The target is a GFA family protein from Alphaproteobacteria: MMPQQQEVYMSDDTVTTGSCLCGNVRYEVTGDPMFAAHCCCTDCQKASGADHITLAFYQETQVAITGELAEYSVTADSGNTNTRIFCPKCGSRLFGRNSAREGVIGVQVGTLDNPKNIKPAAVVYTRNRRDWDVLDENLAAFEGAPPPG

The starting antibody Fv, numbered sequentially along each chain (H: heavy, L: light, target residues unprefixed), is: VH: DVQLQESGPSLVKPSQTLSLTCSVTGDSIKYKMNSWIRKFPGNRLEYMGFVLGEIVRYYNPSLKSRISITRDTSKNQYYLDLNSVTTEDTATYYCANGPLKYWGQGTLVTVSA VL: DIVLTQSPATLSVTPGNSVSLSCRASQSVGTSLHWYQQKSHESPRLLIKYAKKLLSGIPSRFSGSGSGTDFTLSINSVETEDFGMYFCQQSYDYPYTFGGGTKLEIK

Here is the predicted structure of the unmutated complex.
């Protein structure tokens, strides 16, 4: 039996690599994300230039980053700060942080080299989804943010 | 094929905690919205709450501090705990996911002295 | 809380005829409105999601329409297997709520 067939899968030891377009920023992710979702909010659309982004959320200790980063922050209606993190040389959007989720980092899945094990669980901000942007109808869908808990 | 099955007590005394298990086969619960719904006598349905991934959860405000939904992905199970029950909590309890595409058979729980 | 009012409470129909079931929301729910069937001694069965999207395996005689506050489930040429309870449910805002149901019964 391959190690990966354990029921928990258990990819705690699995390392996935990623980088910006120019290669100045590189990173490694160990293990599985806590959660992954497609985001159709207008800020994500404007920041990326795409119809949606896909984020996978990790504990910061799961992610090792090398290279120079730049940041842009926006204060949300809740008073929380959303920080988008990108390569200052090529502009690739790589990571995000929210002040409400200390110790958690979002990874833009499009910058992973081999994201085959990423399974989005939801689509958020569907009220802003473009009509042409067809996403998996079987995912949990939220008009705005998921409930705070 | 995805199958869900509720298990737990059919009779619970007032003031006790109602604990139910949803066992899922045919797909992983890890990245699914795992919900609990109940149906009261008289055909009224109530969405009790859900868990989604490790960080998203929702509890109906009517159940507030009495409800907890947890999961064990290694067993592919998720759980309902409802504290301090009264006779008004008598209902058929369903687990569902996908979202609400796949349902268990339901389990009747009666709360009486 | 968003209240969903289903009407009529009971609808009697002769098999072969067509019917429409109404669900009215107390405020707009966009298209985040879903329809379920529940027959006696069975679990609810999702028929239509997002007002109009028929689930795979559900007969084409079922259809949904509406947006905002007014929604309709239609059944063309009702068959004997269609009798039972029908519920609408909104997923627009918390708490998610169900309507009180419409009982479809043989005339």

All structures and all gains, losses and ties described here are computed estimates, not measurements.

## Mutant 1: H:Ile55Leu/H:Arg57Ile

Both substitutions fall in CDR-H2, where H:Ile55 rests against Met34 and Phe35, and H:Arg57 makes a backbone hydrogen bond to Gly149, the target's last residue. The pair is predicted to be beneficial and becomes the baseline. H:Leu55 reaches Phe35, Phe57 and Arg101, while H:Ile57 only grazes the C-terminal tail. Leucine, branching farther from the backbone, may fit this largely hydrophobic patch better, though either substitution could be responsible.

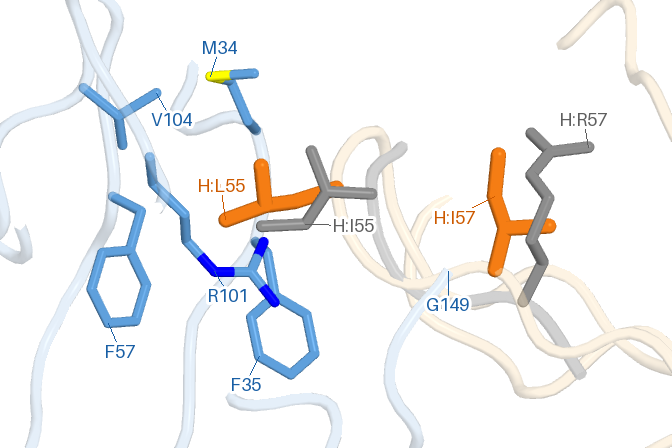
H:Ile55Leu/H:Arg57Ile near Met34, Phe35, Phe57, Arg101 and Gly149, with old side chains gray, new ones orange and target residues blue. Only one of the repeated predictions is pictured each time, with dashes for its possible hydrogen bonds; some don't hold up in repeat predictions, and the text doesn't count them.

## Mutant 2: H:Tyr31Phe/L:Tyr96Leu

H:Tyr31 in CDR-H1 lies against Lys119, and L:Tyr96 in CDR-L3 brushes Phe142. Replacing them is predicted to be neutral, so the baseline stands. H:Phe31 keeps the lysine contact, L:Leu96 has no stable partner, and H:Leu55 leaves Arg101. Apparently neither tyrosine hydroxyl matters much.

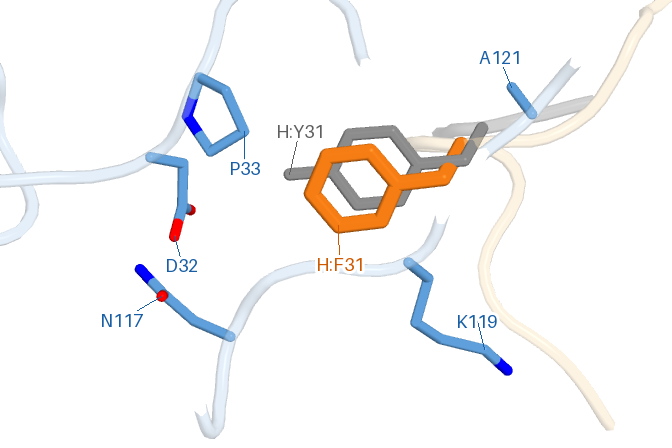
H:Tyr31Phe beside Asp32, Lys119 and Ala121.

## Mutant 3: H:Val51Phe/H:Gly53Ser

Within CDR-H2, H:Val51 makes no consistent target contact and H:Gly53 only skims Met34. This mutant ranks better, and both substitutions are kept. H:Ser53 now meets Phe35, while H:Phe51 stays out of the interface. H:Glu54 loses its hold on Met34 and H:Leu55 leaves Phe35, but H:Leu55 gains a backbone hydrogen bond to Gly149, against which H:Ile57 also settles. The gain may come from reshaping the loop as much as from the serine contact.

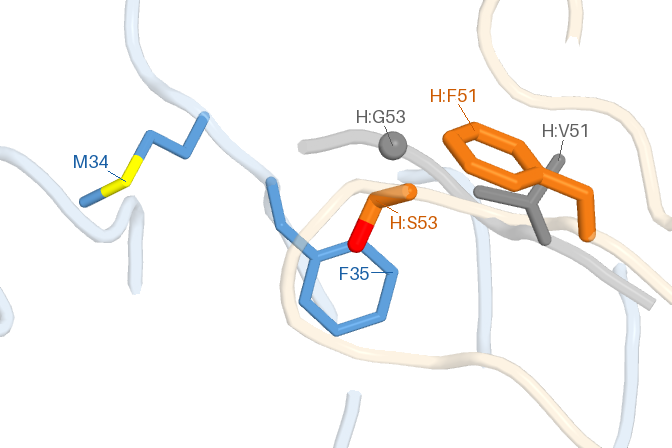
H:Val51Phe/H:Gly53Ser with Met34 and Phe35.

## Mutant 4: H:Glu54Val/L:Tyr94Glu

H:Glu54 is now only in glancing contact with Met34 and Gly149, and L:Tyr94 in CDR-L3 leans on Pro147. The prediction is beneficial, making this the new baseline. H:Val54 packs against Met34 and H:Met33 picks up Phe142, although L:Glu94 scarcely reaches Pro147 and H:Val56 loses it. A small nonpolar group plausibly suits the methionine better than a carboxylate does, but the two substitutions cannot be separated.

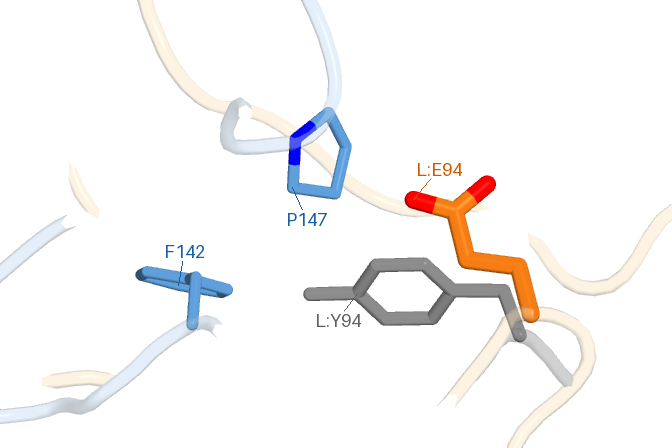
L:Tyr94Glu near Phe142 and Pro147.

## Mutant 5: H:Leu55Val/L:Glu94Met

In this baseline H:Leu55 contacts Met34 and Phe57 and bonds to the Gly149 backbone, while L:Glu94 hardly engages Pro147. The mutant ranks worse and is dropped. L:Met94 does pack against Pro147, but H:Val55 trades Phe57 for Phe35, and the backbone bonds from H:55 and H:57 to the tail disappear. Valine, β-branched like the original isoleucine, may be unable to reach Phe57.

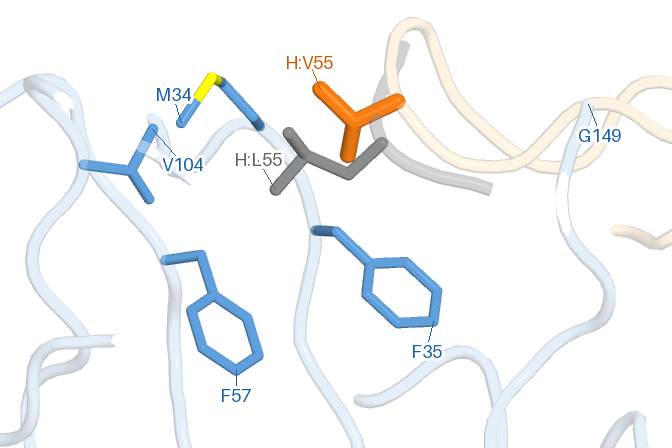
H:Leu55Val among Met34, Phe35, Phe57 and Gly149.

## Mutant 6: H:Ser53Phe/H:Ile57Gln

H:Ser53 sits on Phe35, and H:Ile57 lies against Gly149 with a backbone hydrogen bond to Pro147. Together the substitutions are predicted to be strongly deleterious. H:Phe53 still touches Phe35, and H:Gln57 even adds a backbone bond to Gly149. However, the H:Lys30 salt bridge to Asp32 goes, as do the H:Tyr31–Lys119 and H:Val54–Met34 contacts. A ring at H:53 may push its neighbours out of place.

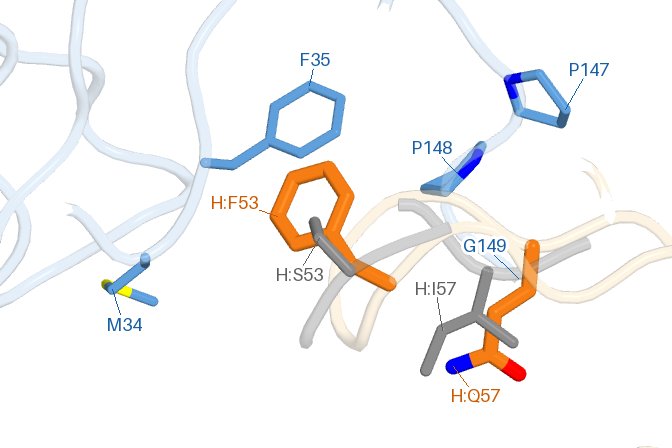
H:Ser53Phe/H:Ile57Gln with Met34, Phe35, Pro147 and Gly149.

## Mutant 7: H:Tyr31Gln/H:Met33Tyr

In CDR-H1, H:Tyr31 covers Lys119 and H:Met33 spans Ala140 and Phe142. The result ranks far worse. Both replacements keep those partners, and H:Tyr33 adds a hydrogen bond to the Ala141 backbone, yet the Asp32 salt bridge breaks. Losing the ring at H:31, or putting a rigid one in place of a flexible methionine, could unsettle the loop.

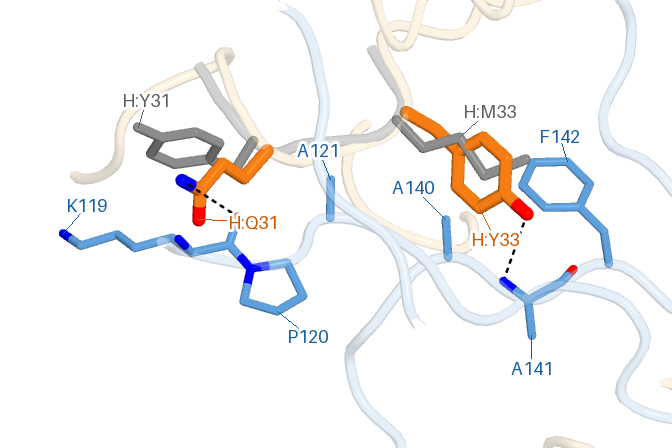
H:Tyr31Gln/H:Met33Tyr near Lys119, Ala140, Ala141 and Phe142.

## Mutant 8: H:Ser53Pro/L:Tyr96Phe

These substitutions replace the serine on Phe35 and the tyrosine at the edge of Phe142. A large deleterious effect is predicted. H:Pro53 retains Phe35 and L:Phe96 has no lasting contact, but the Fv shifts on the target: H:Leu55 gives up Phe57 and Gly149, and H:Met33 loses Phe142. Since leucine at L:96 was tolerated in mutant 2, proline's constraint on the backbone is the likelier cause.

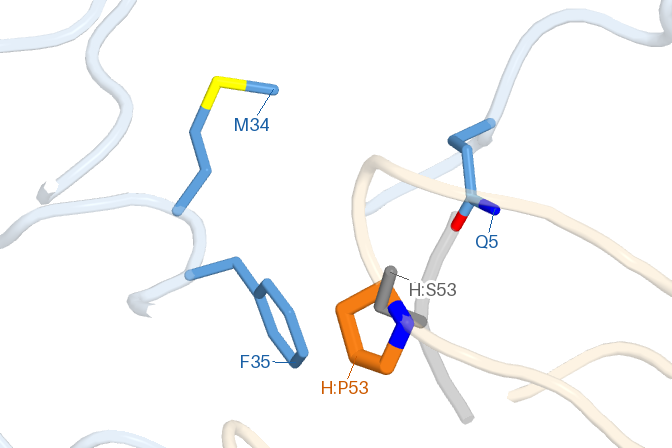
H:Ser53Pro beside Met34 and Phe35.

## Mutant 9: H:Leu52Ile/H:Leu55Phe

H:Leu52 bridges Phe35 and Phe142, and H:Leu55 lies on Met34 and Phe57. Changing both ranks worse than the baseline. H:Ile52 keeps both aromatic partners, whereas H:Phe55 exchanges Phe57 for Arg101 and Val104, and H:Val54 comes off Met34. With hydrophobic character preserved at both positions, the problem is probably shape.

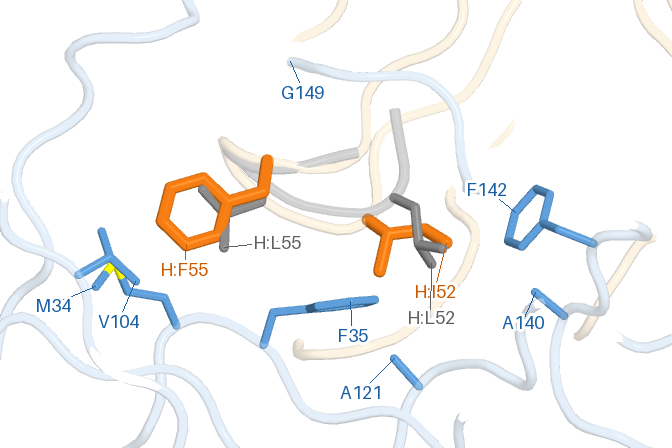
H:Leu52Ile/H:Leu55Phe with Met34, Phe35, Val104 and Phe142.

## Mutant 10: H:Tyr58Gln/L:Tyr50Arg

H:Tyr58 in CDR-H2 rests on Pro147, while L:Tyr50 in CDR-L2 just grazes Ala141. This pair is predicted to be deleterious. H:Gln58 still reaches Pro147, and L:Arg50 finds no regular partner. Aromatic faces pack well on proline, so an amide may be a poorer substitute, though the arginine could contribute too.

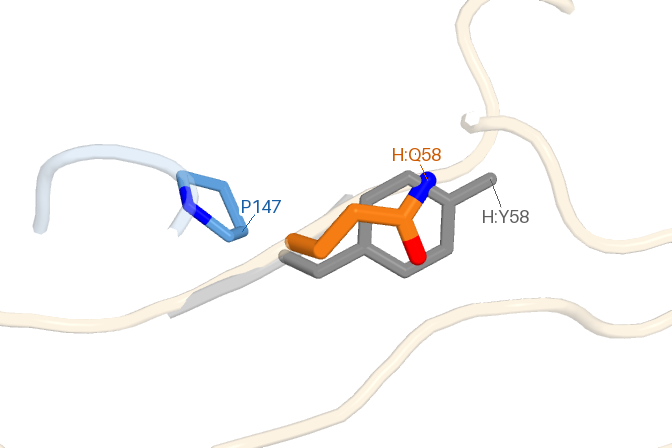
H:Tyr58Gln next to Pro147.

## Mutant 11: H:Ser53Tyr/H:Ile57Phe

Aromatic rings replace the serine against Phe35 and the isoleucine along Pro147 and Gly149. The mutant ranks much worse. H:Tyr53 spreads over Pro33, Met34, Phe35 and Ala121 and hydrogen-bonds to the Lys119 backbone, while H:Phe57 touches Pro3 and Gly149. But the binder moves, losing both backbone bonds to the tail and the L:Lys49 bond to Asn138. The extra bulk seems to fit only at the expense of the wider interface.

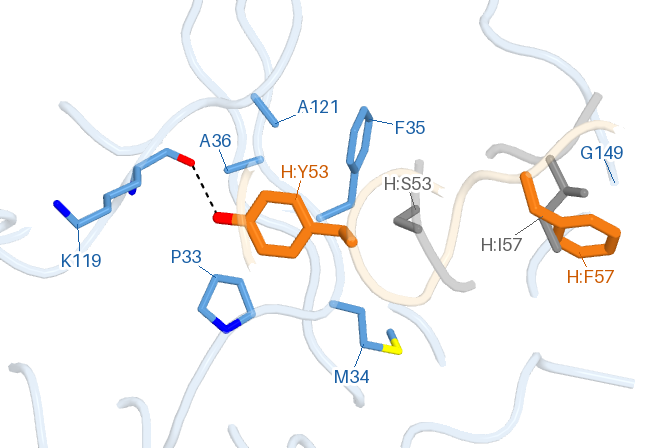
H:Ser53Tyr/H:Ile57Phe with Pro33, Met34, Phe35, Lys119, Ala121 and Gly149.

## Mutant 12: H:Ser53Gly/H:Val54Ile

H:Ser53, on Phe35, reverts to glycine, and H:Val54, on Met34, grows by one carbon. The predicted effect is strongly deleterious. H:Ile54 packs on Met34 and bonds to its backbone, but H:Gly53 loses Phe35, and the tail's backbone bonds to H:55 and H:57 vanish. This partly reverses the rearrangement in mutant 3, suggesting that serine helps set the loop's shape.

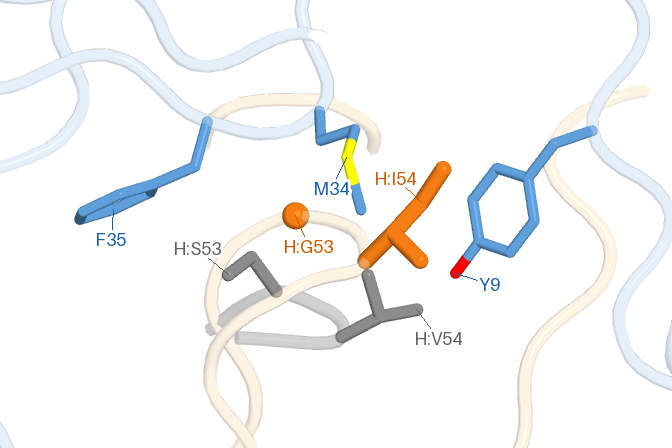
H:Ser53Gly/H:Val54Ile near Met34 and Phe35.

## Mutant 13: H:Lys30Tyr/H:Leu55Trp

H:Lys30 in CDR-H1 supplies the salt bridge to Asp32, and H:Leu55 contacts Met34, Phe57 and Gly149. This combination falls far below the baseline in rank. H:Tyr30 cannot replace the charge pair and touches the target only lightly. H:Trp55 adds Phe35, Arg101 and Val104, but the H:Val54–Met34 and H:Met33–Phe142 contacts go. The missing salt bridge, crowding by the indole, or both may be responsible.

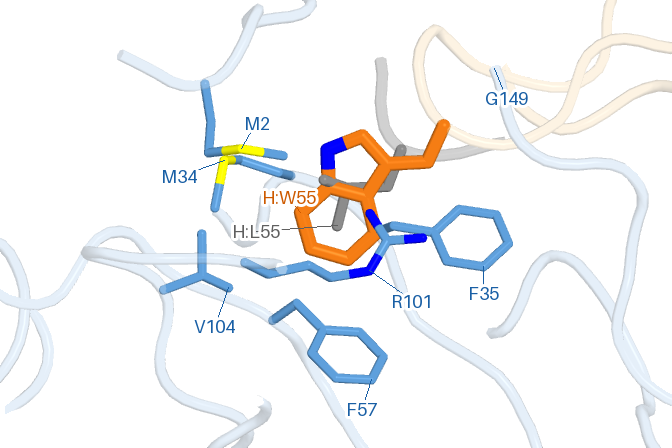
H:Leu55Trp among Met34, Phe35, Phe57, Arg101 and Val104.

## Mutant 14: H:Val56Phe/H:Ile57Thr

H:Val56 sits between Phe35 and Pro146, with H:Ile57 running along the tail. Their replacement is predicted to be highly deleterious. H:Phe56 additionally reaches Phe142 and Pro147, while H:Thr57 bonds to the Gly149 backbone instead of Pro147, and H:Leu55 loses its own bond to Gly149. The larger ring may wedge the tail out of register.

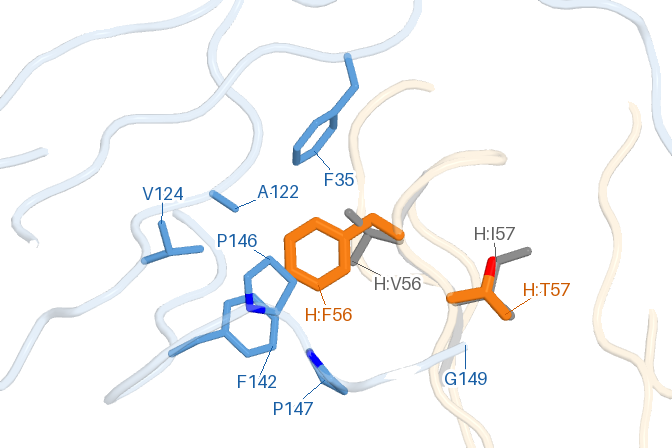
H:Val56Phe/H:Ile57Thr with Phe35, Phe142, Pro146, Pro147 and Gly149.

## Mutant 15: H:Leu52His/L:Tyr92Leu

H:Leu52 lies between Phe35 and Phe142, and L:Tyr92 in CDR-L3 packs against Glu143. The mutant ranks far worse. Its placement on the target is too uncertain for contacts to explain why. A polar imidazole might be unwelcome between two phenylalanines, but that is conjecture.

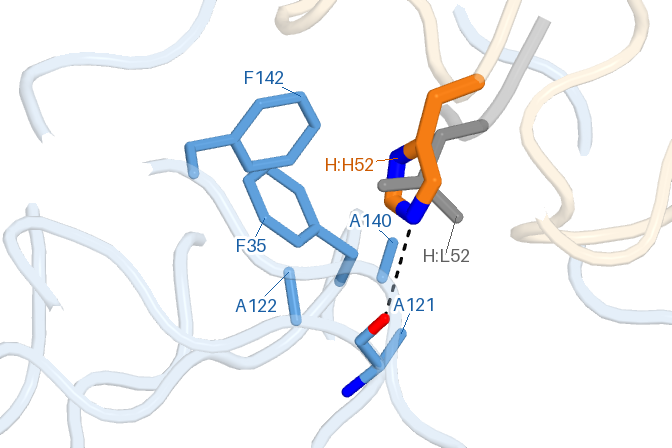
H:Leu52His with Phe35, Ala140 and Phe142.

## Mutant 16: H:Leu52Trp/L:Tyr92His

The same leucine between the phenylalanines and tyrosine on Glu143 now take different replacements. The prediction is again strongly deleterious. L:His92 keeps Glu143, and H:Trp52 extends to Ala121, Ala122 and Ala140, while H:Met33 loses both Ala140 and Phe142. Tryptophan appears to take over space the methionine was using, although L:92 may share the blame.

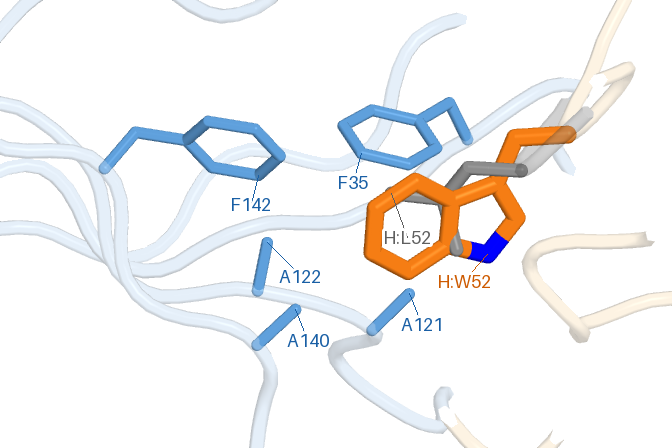
H:Leu52Trp among Phe35, Ala121, Ala122, Ala140 and Phe142.

## Mutant 17: H:Val54Thr/L:Glu94Leu

H:Val54 packs against Met34, while L:Glu94 has only a slight contact with Pro147. These substitutions are predicted to be neutral and are not adopted. H:Thr54 draws back from Met34 and H:Leu52 loses Phe142, whereas L:Leu94 engages Phe142 and Pro147. A loss on one chain may offset a gain on the other, or both positions may simply be tolerant.

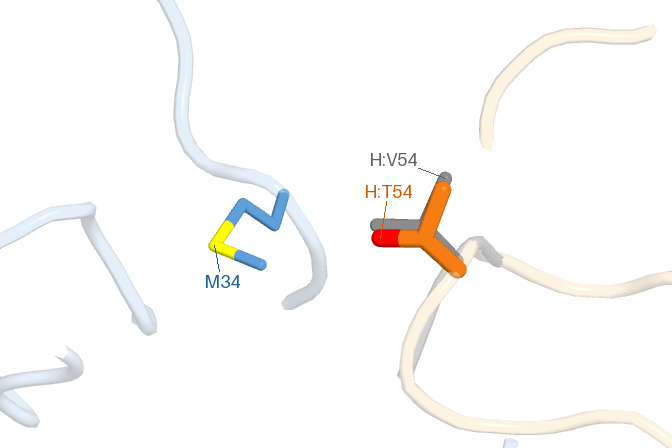
H:Val54Thr beside Met34.

## What the target favors

The best design is mutant 4, which ranks far better than the start and has a confidently predicted interface. It carries H:Val51Phe/H:Gly53Ser/H:Glu54Val/H:Ile55Leu/H:Arg57Ile/L:Tyr94Glu.

Its sequence is: VH: DVQLQESGPSLVKPSQTLSLTCSVTGDSIKYKMNSWIRKFPGNRLEYMGFFLSVLVIYYNPSLKSRISITRDTSKNQYYLDLNSVTTEDTATYYCANGPLKYWGQGTLVTVSA VL: DIVLTQSPATLSVTPGNSVSLSCRASQSVGTSLHWYQQKSHESPRLLIKYAKKLLSGIPSRFSGSGSGTDFTLSINSVETEDFGMYFCQQSYDEPYTFGGGTKLEIK

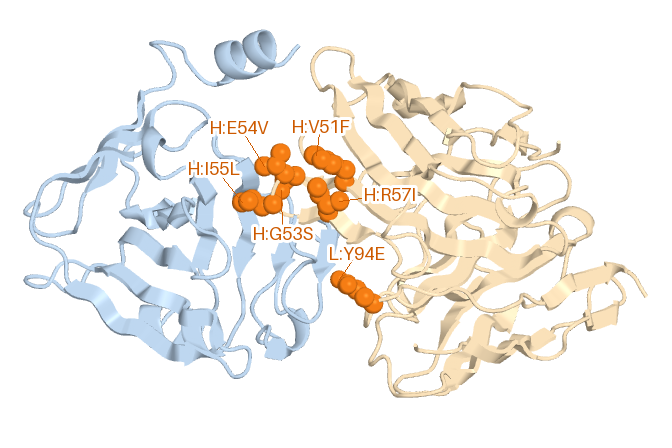
The final complex, with the target pale blue, the binder pale orange and side chains that differ from the start as orange spheres.

The predictions favor a compact, mostly aliphatic CDR-H2 laid across Met34, Phe35, Phe57, Phe142 and the proline-rich tail. That means leucine at H:52 and H:55, serine at H:53, a small uncharged residue at H:54, valine at H:56 and isoleucine at H:57, with backbone bonds to Pro147 and Gly149. H:Phe50 and H:Tyr58 provide aromatic faces for Pro147, and H:Met33 covers Ala140 and Phe142.

At the rim, the favored designs keep H:Lys30 paired with Asp32 and an aromatic H:31 on Lys119. They also retain L:Lys53 with Glu137, L:Lys49 with Asn138, and L:Ser32 and L:Tyr92 with Glu143. L:94 appears more permissive.

The predictions disfavor rings at H:52, H:53, H:55 and H:56, proline or a return to glycine at H:53, and shortening H:55 to valine. Because substitutions came in pairs, these individual preferences remain inferences. The recurring pattern is that a larger side chain gains contacts of its own while its neighbours lose theirs, and the design ranks worse.